# Mutating a minibinder against transcription initiation factor IIA subunit 2

The target was transcription initiation factor IIA subunit 2 from Rattus norvegicus.

Target sequence: MAYQLYRNTTLGNSLQESLDELIQSQQITPQLALQVLLQFDKAINSALAQRVRNRVNFRGSLNTYRFCDNVWTFVLNDVEFREVTELIKVDKVKIVACDGKNTGSNTTE

Starting binder sequence: QSSSSRTMEVELDFRDGEATLTGRIDGDGRRIPDTDKAVVYVYDKKNGRESSLSSLLLLYSLERRRR

Co-folded model of the target and the binder:
């Protein structure tokens, strides 16, 4: 279930379109296509898990931030991501994050 | 150009497909409390809305290594 987060990427969508075409042309079964997608999920998650430093830094202009019901929401504009070989820039990033287990203080009273 | 908008610096740590977030606003030491289960949505004008940040960065990394 959580393994499916990466299917909405450009790569994942292209894979799904290709599998759909193969199913419609009866070259593979839907069961085989599902197995391919499940393996895609595992491969992506394994590649991410094998990175020694799964840490990403980025910065942007803080447009909005909100804390409600133990959920932080941030909206950033003009965001730059630092990656080892290249800076990646995007127009907008929205972050939704839950309060951590270690807060110990629900008491931002 | 010296806008009154604040700059936020964010560090995400990924573990088992989940991210935790540490953030600082204006780089001055104001801290956001430790968070858990961060989900990051990335938008560019090409697609309007994108998948999670981890998927985008992983896809980019895979394309570079394909060479």
């Amino acid at each position: 279930m959580a393994y499916q987060l990466y299917r909405n990427t450009t790569l994942g969508n292209s894979l799904q379109e290709s599998l759909d075409e193969l199913i419609q042309s009866q070259q593979i079964t839907p069961q085989l296509a599902l197995q391919v997608l499940l393996q895609f999920d595992k491969a992506i998650n394994s590649a991410l898990a094998q990175r020694v430093r799964n840490r990403v830094n980025f910065r942007g202009s803080l447009n909005t931030y909100r804390f409600c019901d133990n959920v932080w929401t941030f909206v950033l504009n003009d965001v730059e991501f630092r990656e080892v070989t290249e800076l990646i820039k995007v127009d907008k990033v929205k972050i939704v994050a839950c309060d951590g287990k270690n807060t110990g203080s629900n008491t931002t009273e | 150009q010296s806008s009154s908008s604040r700059t936020m610096e964010v560090e995400l740590d990924f573990r088992d497909g989940e991210a935790t977030l540490t953030g600082r606003i204006d780089g001055d030491g104001r801290r956001i409390p430790d968070t858990d289960k961060a989900v990051v949505y990335v938008y560019d004008k090409k697609n309007g809305r994108e998948s999670s940040l981890s998927s985008l960065l992983l896809l980019y990394s895979l394309e570079r290594r394909r060479r």

All structures here were computed, so every binding effect is a prediction rather than a measurement.

## Round 1

The mutations were E11N and S54A. Binder E11, in the first strand, had lain against target R55 and N57, forming a salt bridge with R55; S54, in the helix, had grazed target Y6 and L48.

In this binder, the pair boosted predicted binding, and the variant became the parent sequence. N11 hydrogen-bonded to target N57, and A54 packed against target L48. Alanine suits both a helix and a nonpolar neighbor, though either mutation could have supplied the gain.

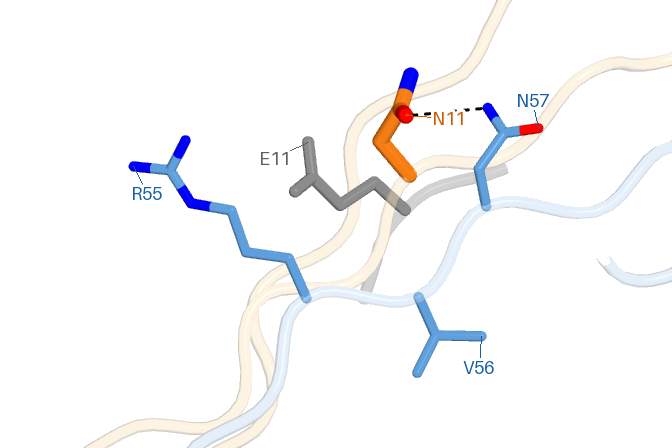
E11N beside target R55, V56 and N57, with the old side chain gray, the new one orange and target residues blue. In every panel, a dashed line is a polar contact in that particular model; a bond that most other predictions lack is treated as absent in the text.

## Round 2

G17R changed a loop glycine that had skimmed target N45, L48 and A49, while S51L changed a strand residue with no lasting contact.

The binder carrying both was predicted to fall far short of the parent sequence and was dropped. It could not be placed reliably on the target, so no contacts explained the loss. The loop may have needed glycine's small size or flexibility.

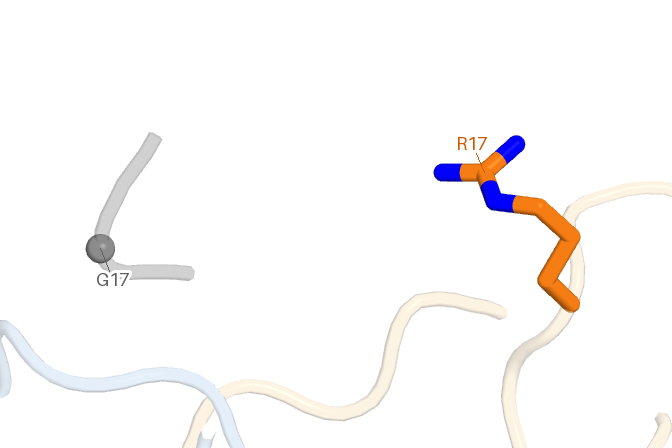
G17R, with the old binder overlaid on the new pose and no target residue near enough to draw.

## Round 3

I25M and D34K altered the second and third strands. Binder I25 had rested on target L62, and D34 had brushed target K101.

Checked in silico, the pair looked like a wash and was not kept. M25 reached target Y65 as well as L62, while K34 only grazed target G100. Packing lost elsewhere, including binder L21 on target I95, may have offset methionine's longer reach.

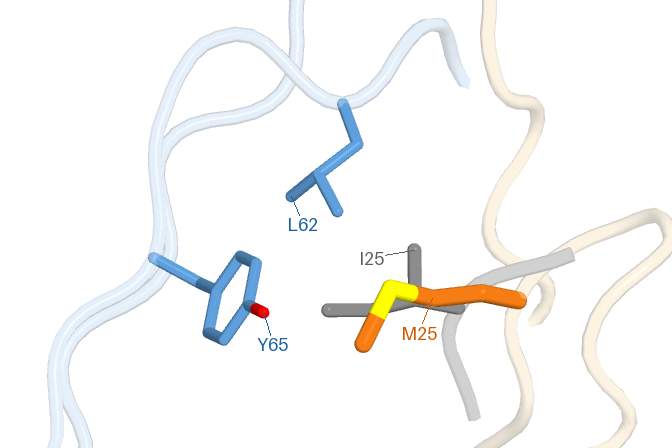
I25M with target L62 and Y65.

## Round 4

T7R and the reversion N11E both fell in the first strand, where T7 had touched target R59 and N11 had hydrogen-bonded to target N57.

The prediction against this target was unfavorable, and the parent sequence stayed. In a shifted pose, E11 regained its salt bridge to target R55, while R7 met target G60 and sat close to R59. Repulsion between R7 and R59 was a plausible cost, as was undoing N11.

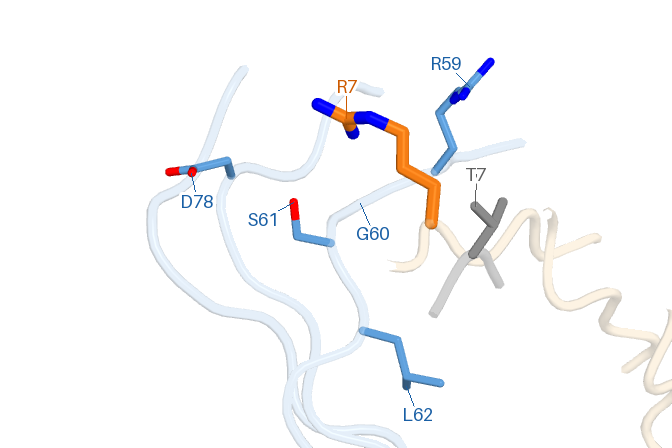
T7R among target R59, G60, S61, L62 and D78.

## Round 5

S5H and L56W came next. Binder S5, in a loop, had no steady partner; L56, in the helix, had leaned on target L87.

Swapping them in gave a weaker predicted binder, which was set aside. H5 hydrogen-bonded to target S61, and W56 lay against target F81, I88 and V90, but packing on target R59, D91 and A97 was lost. Accommodating the bulky indole may have disturbed the fit elsewhere.

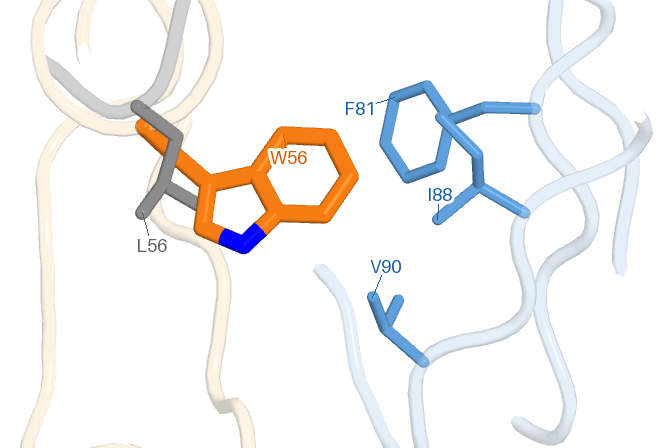
L56W near target F81, I88 and V90, with the old binder overlaid on the new pose.

## Round 6

This round combined N11D, V42A and A54S. Binder N11 had hydrogen-bonded to target N57, V42 in the fourth strand had covered target V90, and A54 had contacted target L48.

With these in place, the binder underperformed the parent sequence in the model and was discarded. The pose moved. D11 kept the hydrogen bond but approached the like charge of target E83, while A42 and S54 hardly reached the target. Repulsion and thinner hydrophobic packing could both have contributed.

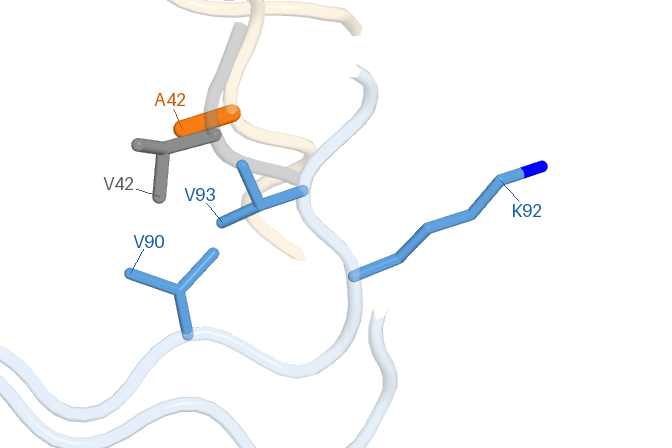
V42A near target V90, K92 and V93, with the old binder overlaid on the new pose.

## Round 7

E50Y changed a fifth-strand residue that had grazed target N8; L53E changed a helix residue that had rested on target F81.

In this binder, the mutations left predicted binding about the same and were not retained. In a shifted pose, Y50 lay along target K92, V93 and K94, and E53 hydrogen-bonded to target T10. The helix lost packing on target V52 and V84, possibly canceling those gains.

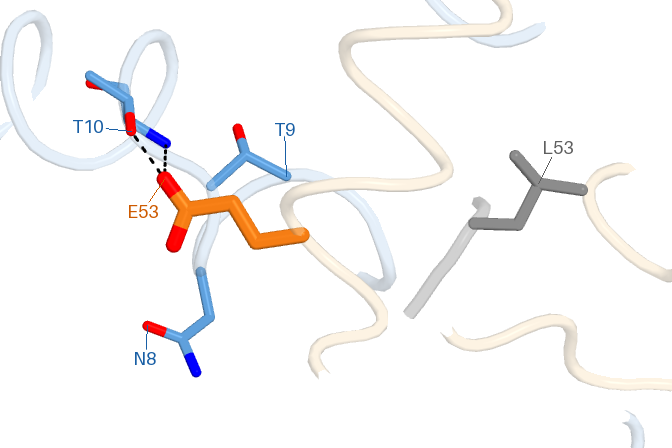
L53E near target N8, T9 and T10, with the old binder overlaid on the new pose.

## Round 8

The mutations were K37P and Y43F. Binder K37, in a loop, had touched target Y3, and Y43 had met target K92 through packing and a backbone hydrogen bond.

The binder carrying them was predicted to underperform the parent sequence, which stood. No trustworthy pose emerged. Proline restricts the backbone and might have distorted the adjoining strands, but loss of the tyrosine hydroxyl could not be excluded as the cause.

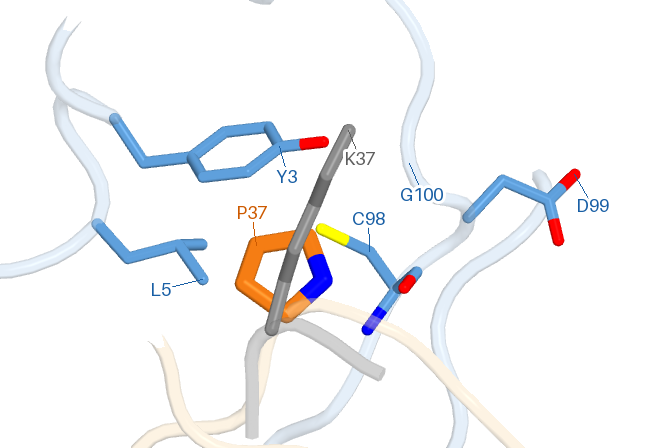
K37P with target Y3, L5, C98, D99 and G100.

## Round 9

D26V changed a second-strand residue without a regular target partner. P33V changed a third-strand proline that had sat against target W72.

The computational check showed little difference, and the parent sequence was kept. V26 still made no steady contact, while V33 touched both target W72 and F74. Valine suits strands and aromatic neighbors, but binder I32 lost its own contact with F74, suggesting an even trade.

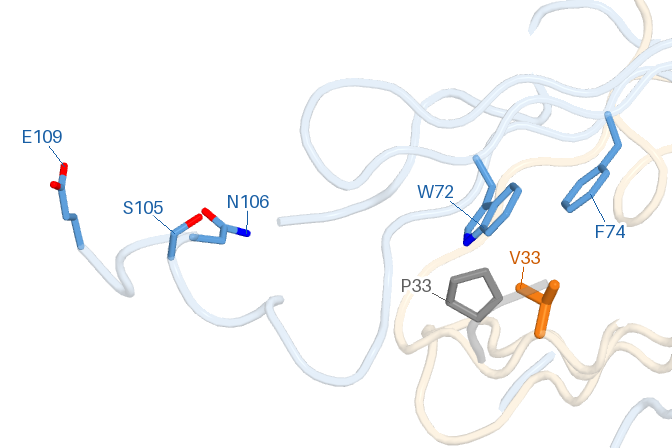
P33V beside target W72 and F74.

## Round 10

I32L, D34R and V39E were tried together. Binder I32 had contacted target F74, D34 had brushed target K101, and V39 had packed against target L5 while pairing with the backbone of target V96.

The computed effect was unfavorable, so none was kept. L32 lost steady contact, and E39 retained the backbone bond without the packing. R34 gained a backbone bond to target G100 but sat near the positive K101. Lost hydrophobic contact and repulsion were both likely costs.

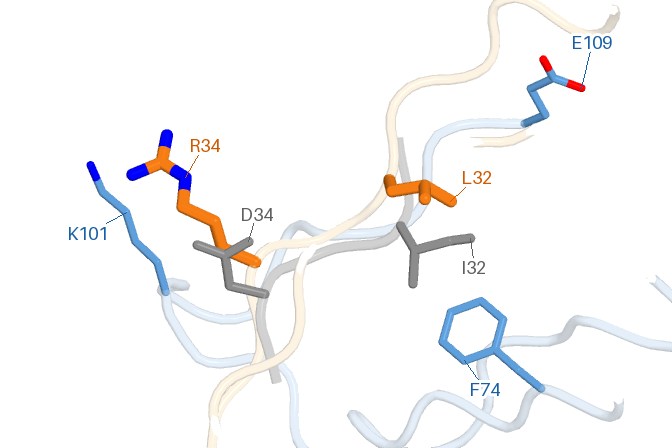
D34R and I32L with target F74, K101 and E109.

## Round 11

R6L and M8D altered the first strand. Binder R6 and M8 had made backbone hydrogen bonds to target L62 and G60, respectively, and the methionine had nestled among target L62, F74 and L76.

After this swap, the binder ended up far weaker in the prediction and was rejected. Its pose was too uncertain to read. Placing a short, charged aspartate in a hydrophobic patch seemed the likelier cause, although M8D was not tested alone.

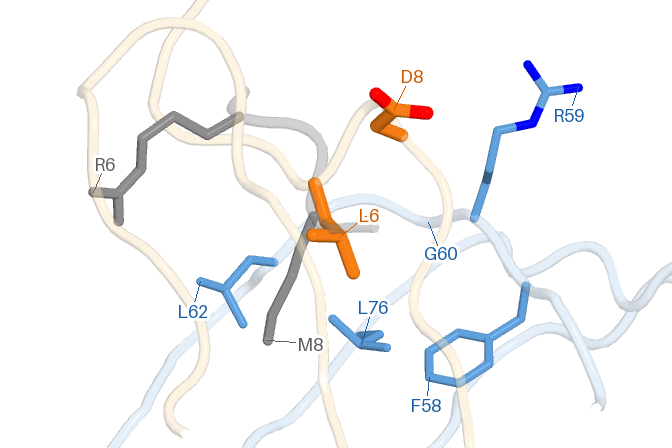
R6L and M8D near target G60, L62 and L76, with the old binder overlaid on the new pose.

## Round 12

P33V returned, this time with R65E. Binder P33 had rested on target W72; R65, near the end of the helix, had no stable contact.

With both in place, the binder was predicted to outperform the parent sequence and replaced it. V33 again spanned target W72 and F74, and E65 formed a salt bridge with target R51. Since P33V had brought no gain alongside D26V, the new charge pair was the more likely contributor.

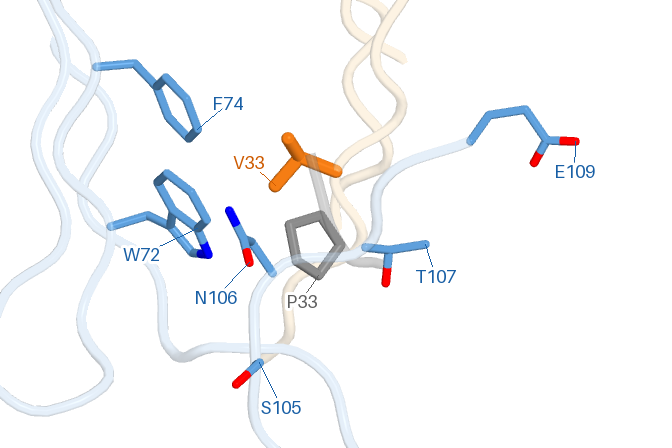
P33V with target W72, F74 and nearby S105 to T107.

## Round 13

The mutations were D13E, S52P and Y60R. Binder D13 had touched target R55, S52 had grazed target Y6, and Y60 in the helix had covered target V84, E86 and L87.

In this binder, they did not appreciably alter predicted binding and were not adopted. E13 stayed against R55, P52 packed against target L5, Y6 and T9, and R60 touched target I88 and paired with E86. Binder R64 lost its salt bridge to E86, so one arginine may simply have replaced another.

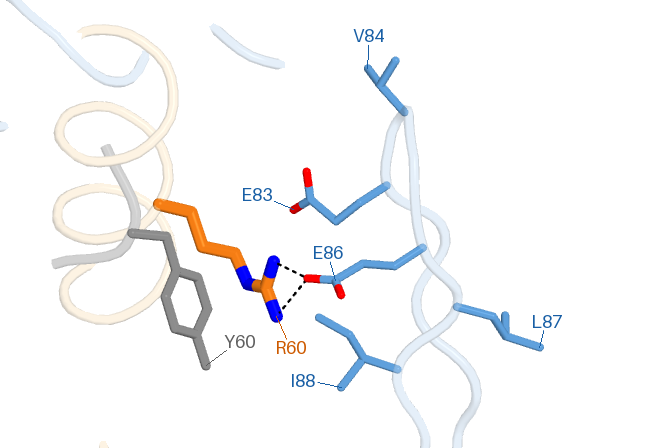
Y60R among target V84, E86, L87 and I88.

## Round 14

S51E accompanied Y60R. Binder S51 had lacked a consistent partner, while Y60 had lain across the target's V84, E86 and L87 loop.

The binder carrying this pair roughly matched the parent sequence in predicted binding and was not carried forward. E51 hydrogen-bonded to the side chain and backbone of target T10. R60 again took over target E86 from binder R64, and losing the tyrosine's packing may have balanced the new bonds.

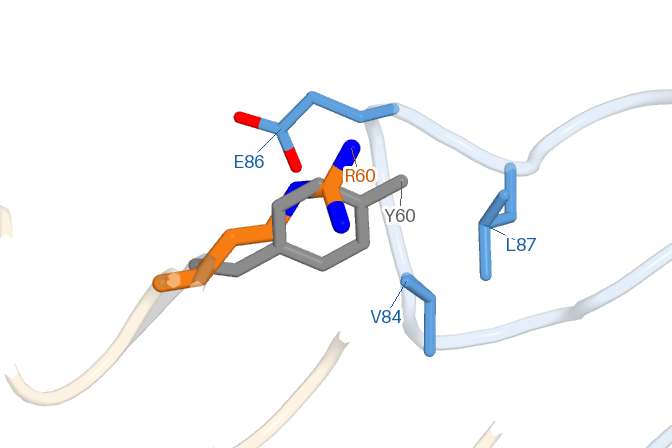
Y60R with target V84, E86 and L87.

## Round 15

V33I and D34T joined Y60R. Binder V33 had contacted target W72 and F74, D34 had bonded to the backbone of target G100, and Y60 had covered the same loop as before.

Checked in silico, the set came out about even, leaving the parent sequence in place. I33 kept both aromatic contacts, T34 lost the backbone bond, and R60 formed a salt bridge with target E86. Isoleucine appeared to do valine's job.

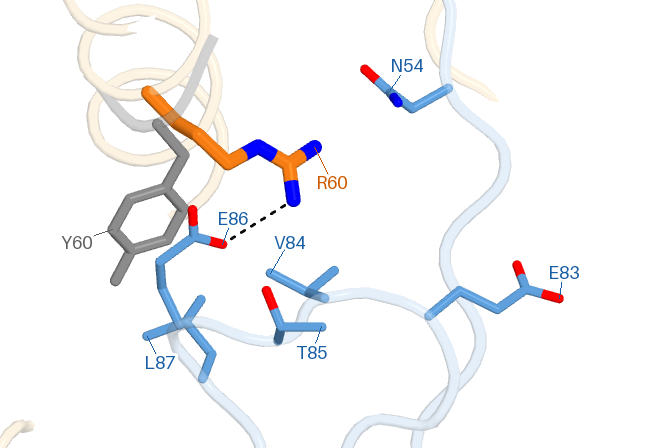
Y60R beside target N54 and the stretch from E83 to L87.

## Round 16

D13E, S51E and S52P were combined. Binder D13 had rested on target R55, S51 had no steady contact, and S52 had skimmed target Y6.

The prediction against this target was favorable, making this the parent sequence. E13 formed a salt bridge with target R55, E51 hydrogen-bonded to target T10, and P52 fitted against target L5, Y6 and T9. Glutamate's reach and proline's nonpolar ring plausibly helped together. Each mutation had appeared in a neutral round with Y60R, so the gain may have required all three, or the retained tyrosine.

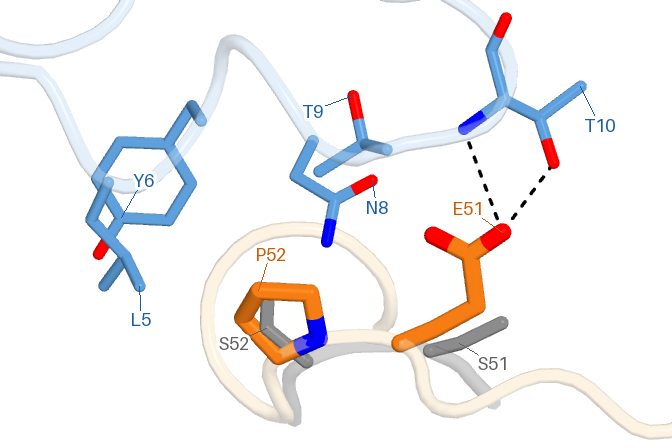
S52P and S51E with target L5, Y6, N8, T9 and T10.

## Round 17

The reversion E13D was paired with Y60R. Binder E13 had held the salt bridge to target R55, and Y60 had contacted target V84, E86 and L87.

Swapping these in left modeled binding much like that of the parent sequence, which was retained. D13 touched R55 without the bridge, and R60 packed only against V84. The contacts did not explain this tolerance, but the R55 bridge seemed dispensable.

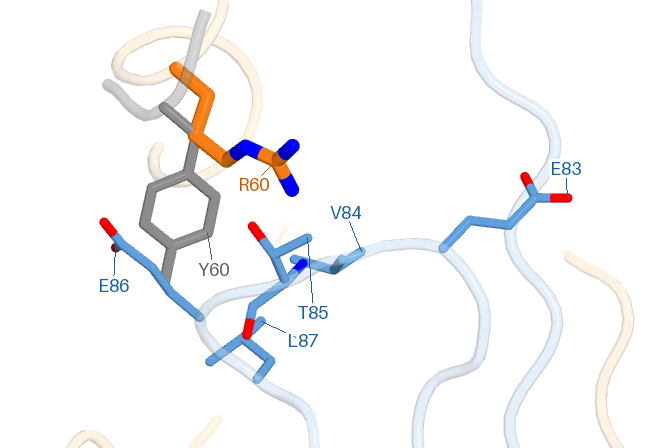
Y60R alongside target E83 to L87.

## Round 18

This round tested T35A, K37R and L59Q. Binder T35 had touched target W72 and A97, K37 had leaned on target C98, and L59 had no lasting contact.

With all three in place, the binder was predicted to roughly match the parent sequence and was not kept. A35 retained only A97, R37 stayed on C98, and Q59 remained unengaged. These side chains probably contributed little to the interface.

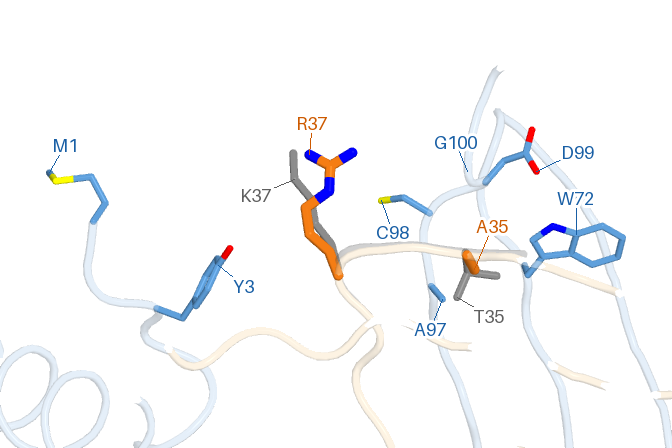
T35A and K37R near target W72, A97 and C98.

## Round 19

V33I was paired with R49E. Binder V33 had sat against target W72 and F74, and R49, in the fifth strand, had hydrogen-bonded to target N8.

In this binder, the pair made little difference to predicted binding, and the parent sequence stayed. I33 preserved the aromatic packing, while E49 only brushed target N13, suggesting that the bond to N8 was not essential.

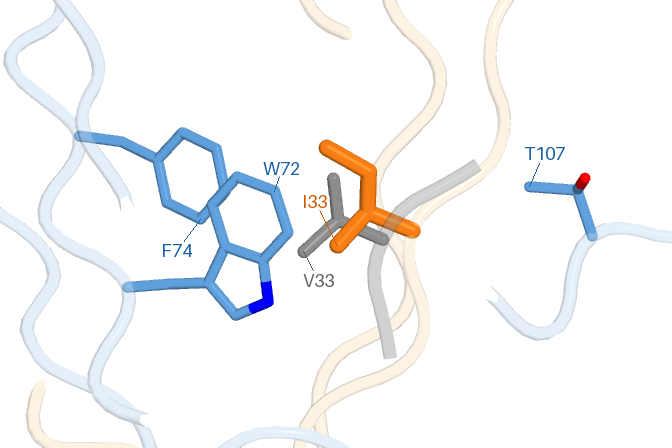
V33I with target W72, F74 and T107.

## The final design and what the predictions favor

The best design came from round 16 and carried E11N, D13E, P33V, S51E, S52P, S54A and R65E. It was predicted to bind far better than the starting binder, with moderate confidence in the modeled interface.

Final binder sequence: QSSSSRTMEVNLEFRDGEATLTGRIDGDGRRIVDTDKAVVYVYDKKNGREEPLASLLLLYSLERERR

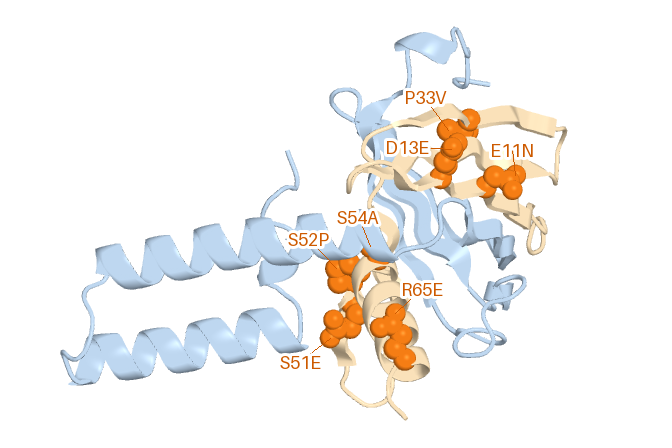
The final complex, with the target pale blue, the binder pale orange and side chains that differ from the start as orange spheres.

The predictions favored a binder that paired its backbone with two target segments: binder residues 6 to 14 along target N54 to L62, and binder residues 34 to 43 along target K92 to G100. Nonpolar side chains accompanied this pairing, with M8 on target L62, F74 and L76, valine or isoleucine at 33 on target W72 and F74, V39 on target L5, and V42 on target V90. Compact P52 and A54 added packing around target Y6 and L48.

The favored polar residues were asparagine at 11 for target N57, and glutamates at 51 for target T10 and at 65 for target R51. Binder position 13 tolerated either acid, and position 60 tolerated tyrosine or arginine.

Because mutations always came in groups, individual effects remained inferences. The predictions argued against charge in the hydrophobic contacts at binder positions 8 and 39, like charges beside target R59, E83 or K101, and trimming binder V42. Variants with arginine at 17, proline at 37 or tryptophan at 56 also lost predicted binding, and new contacts often brought no gain when existing ones were given up.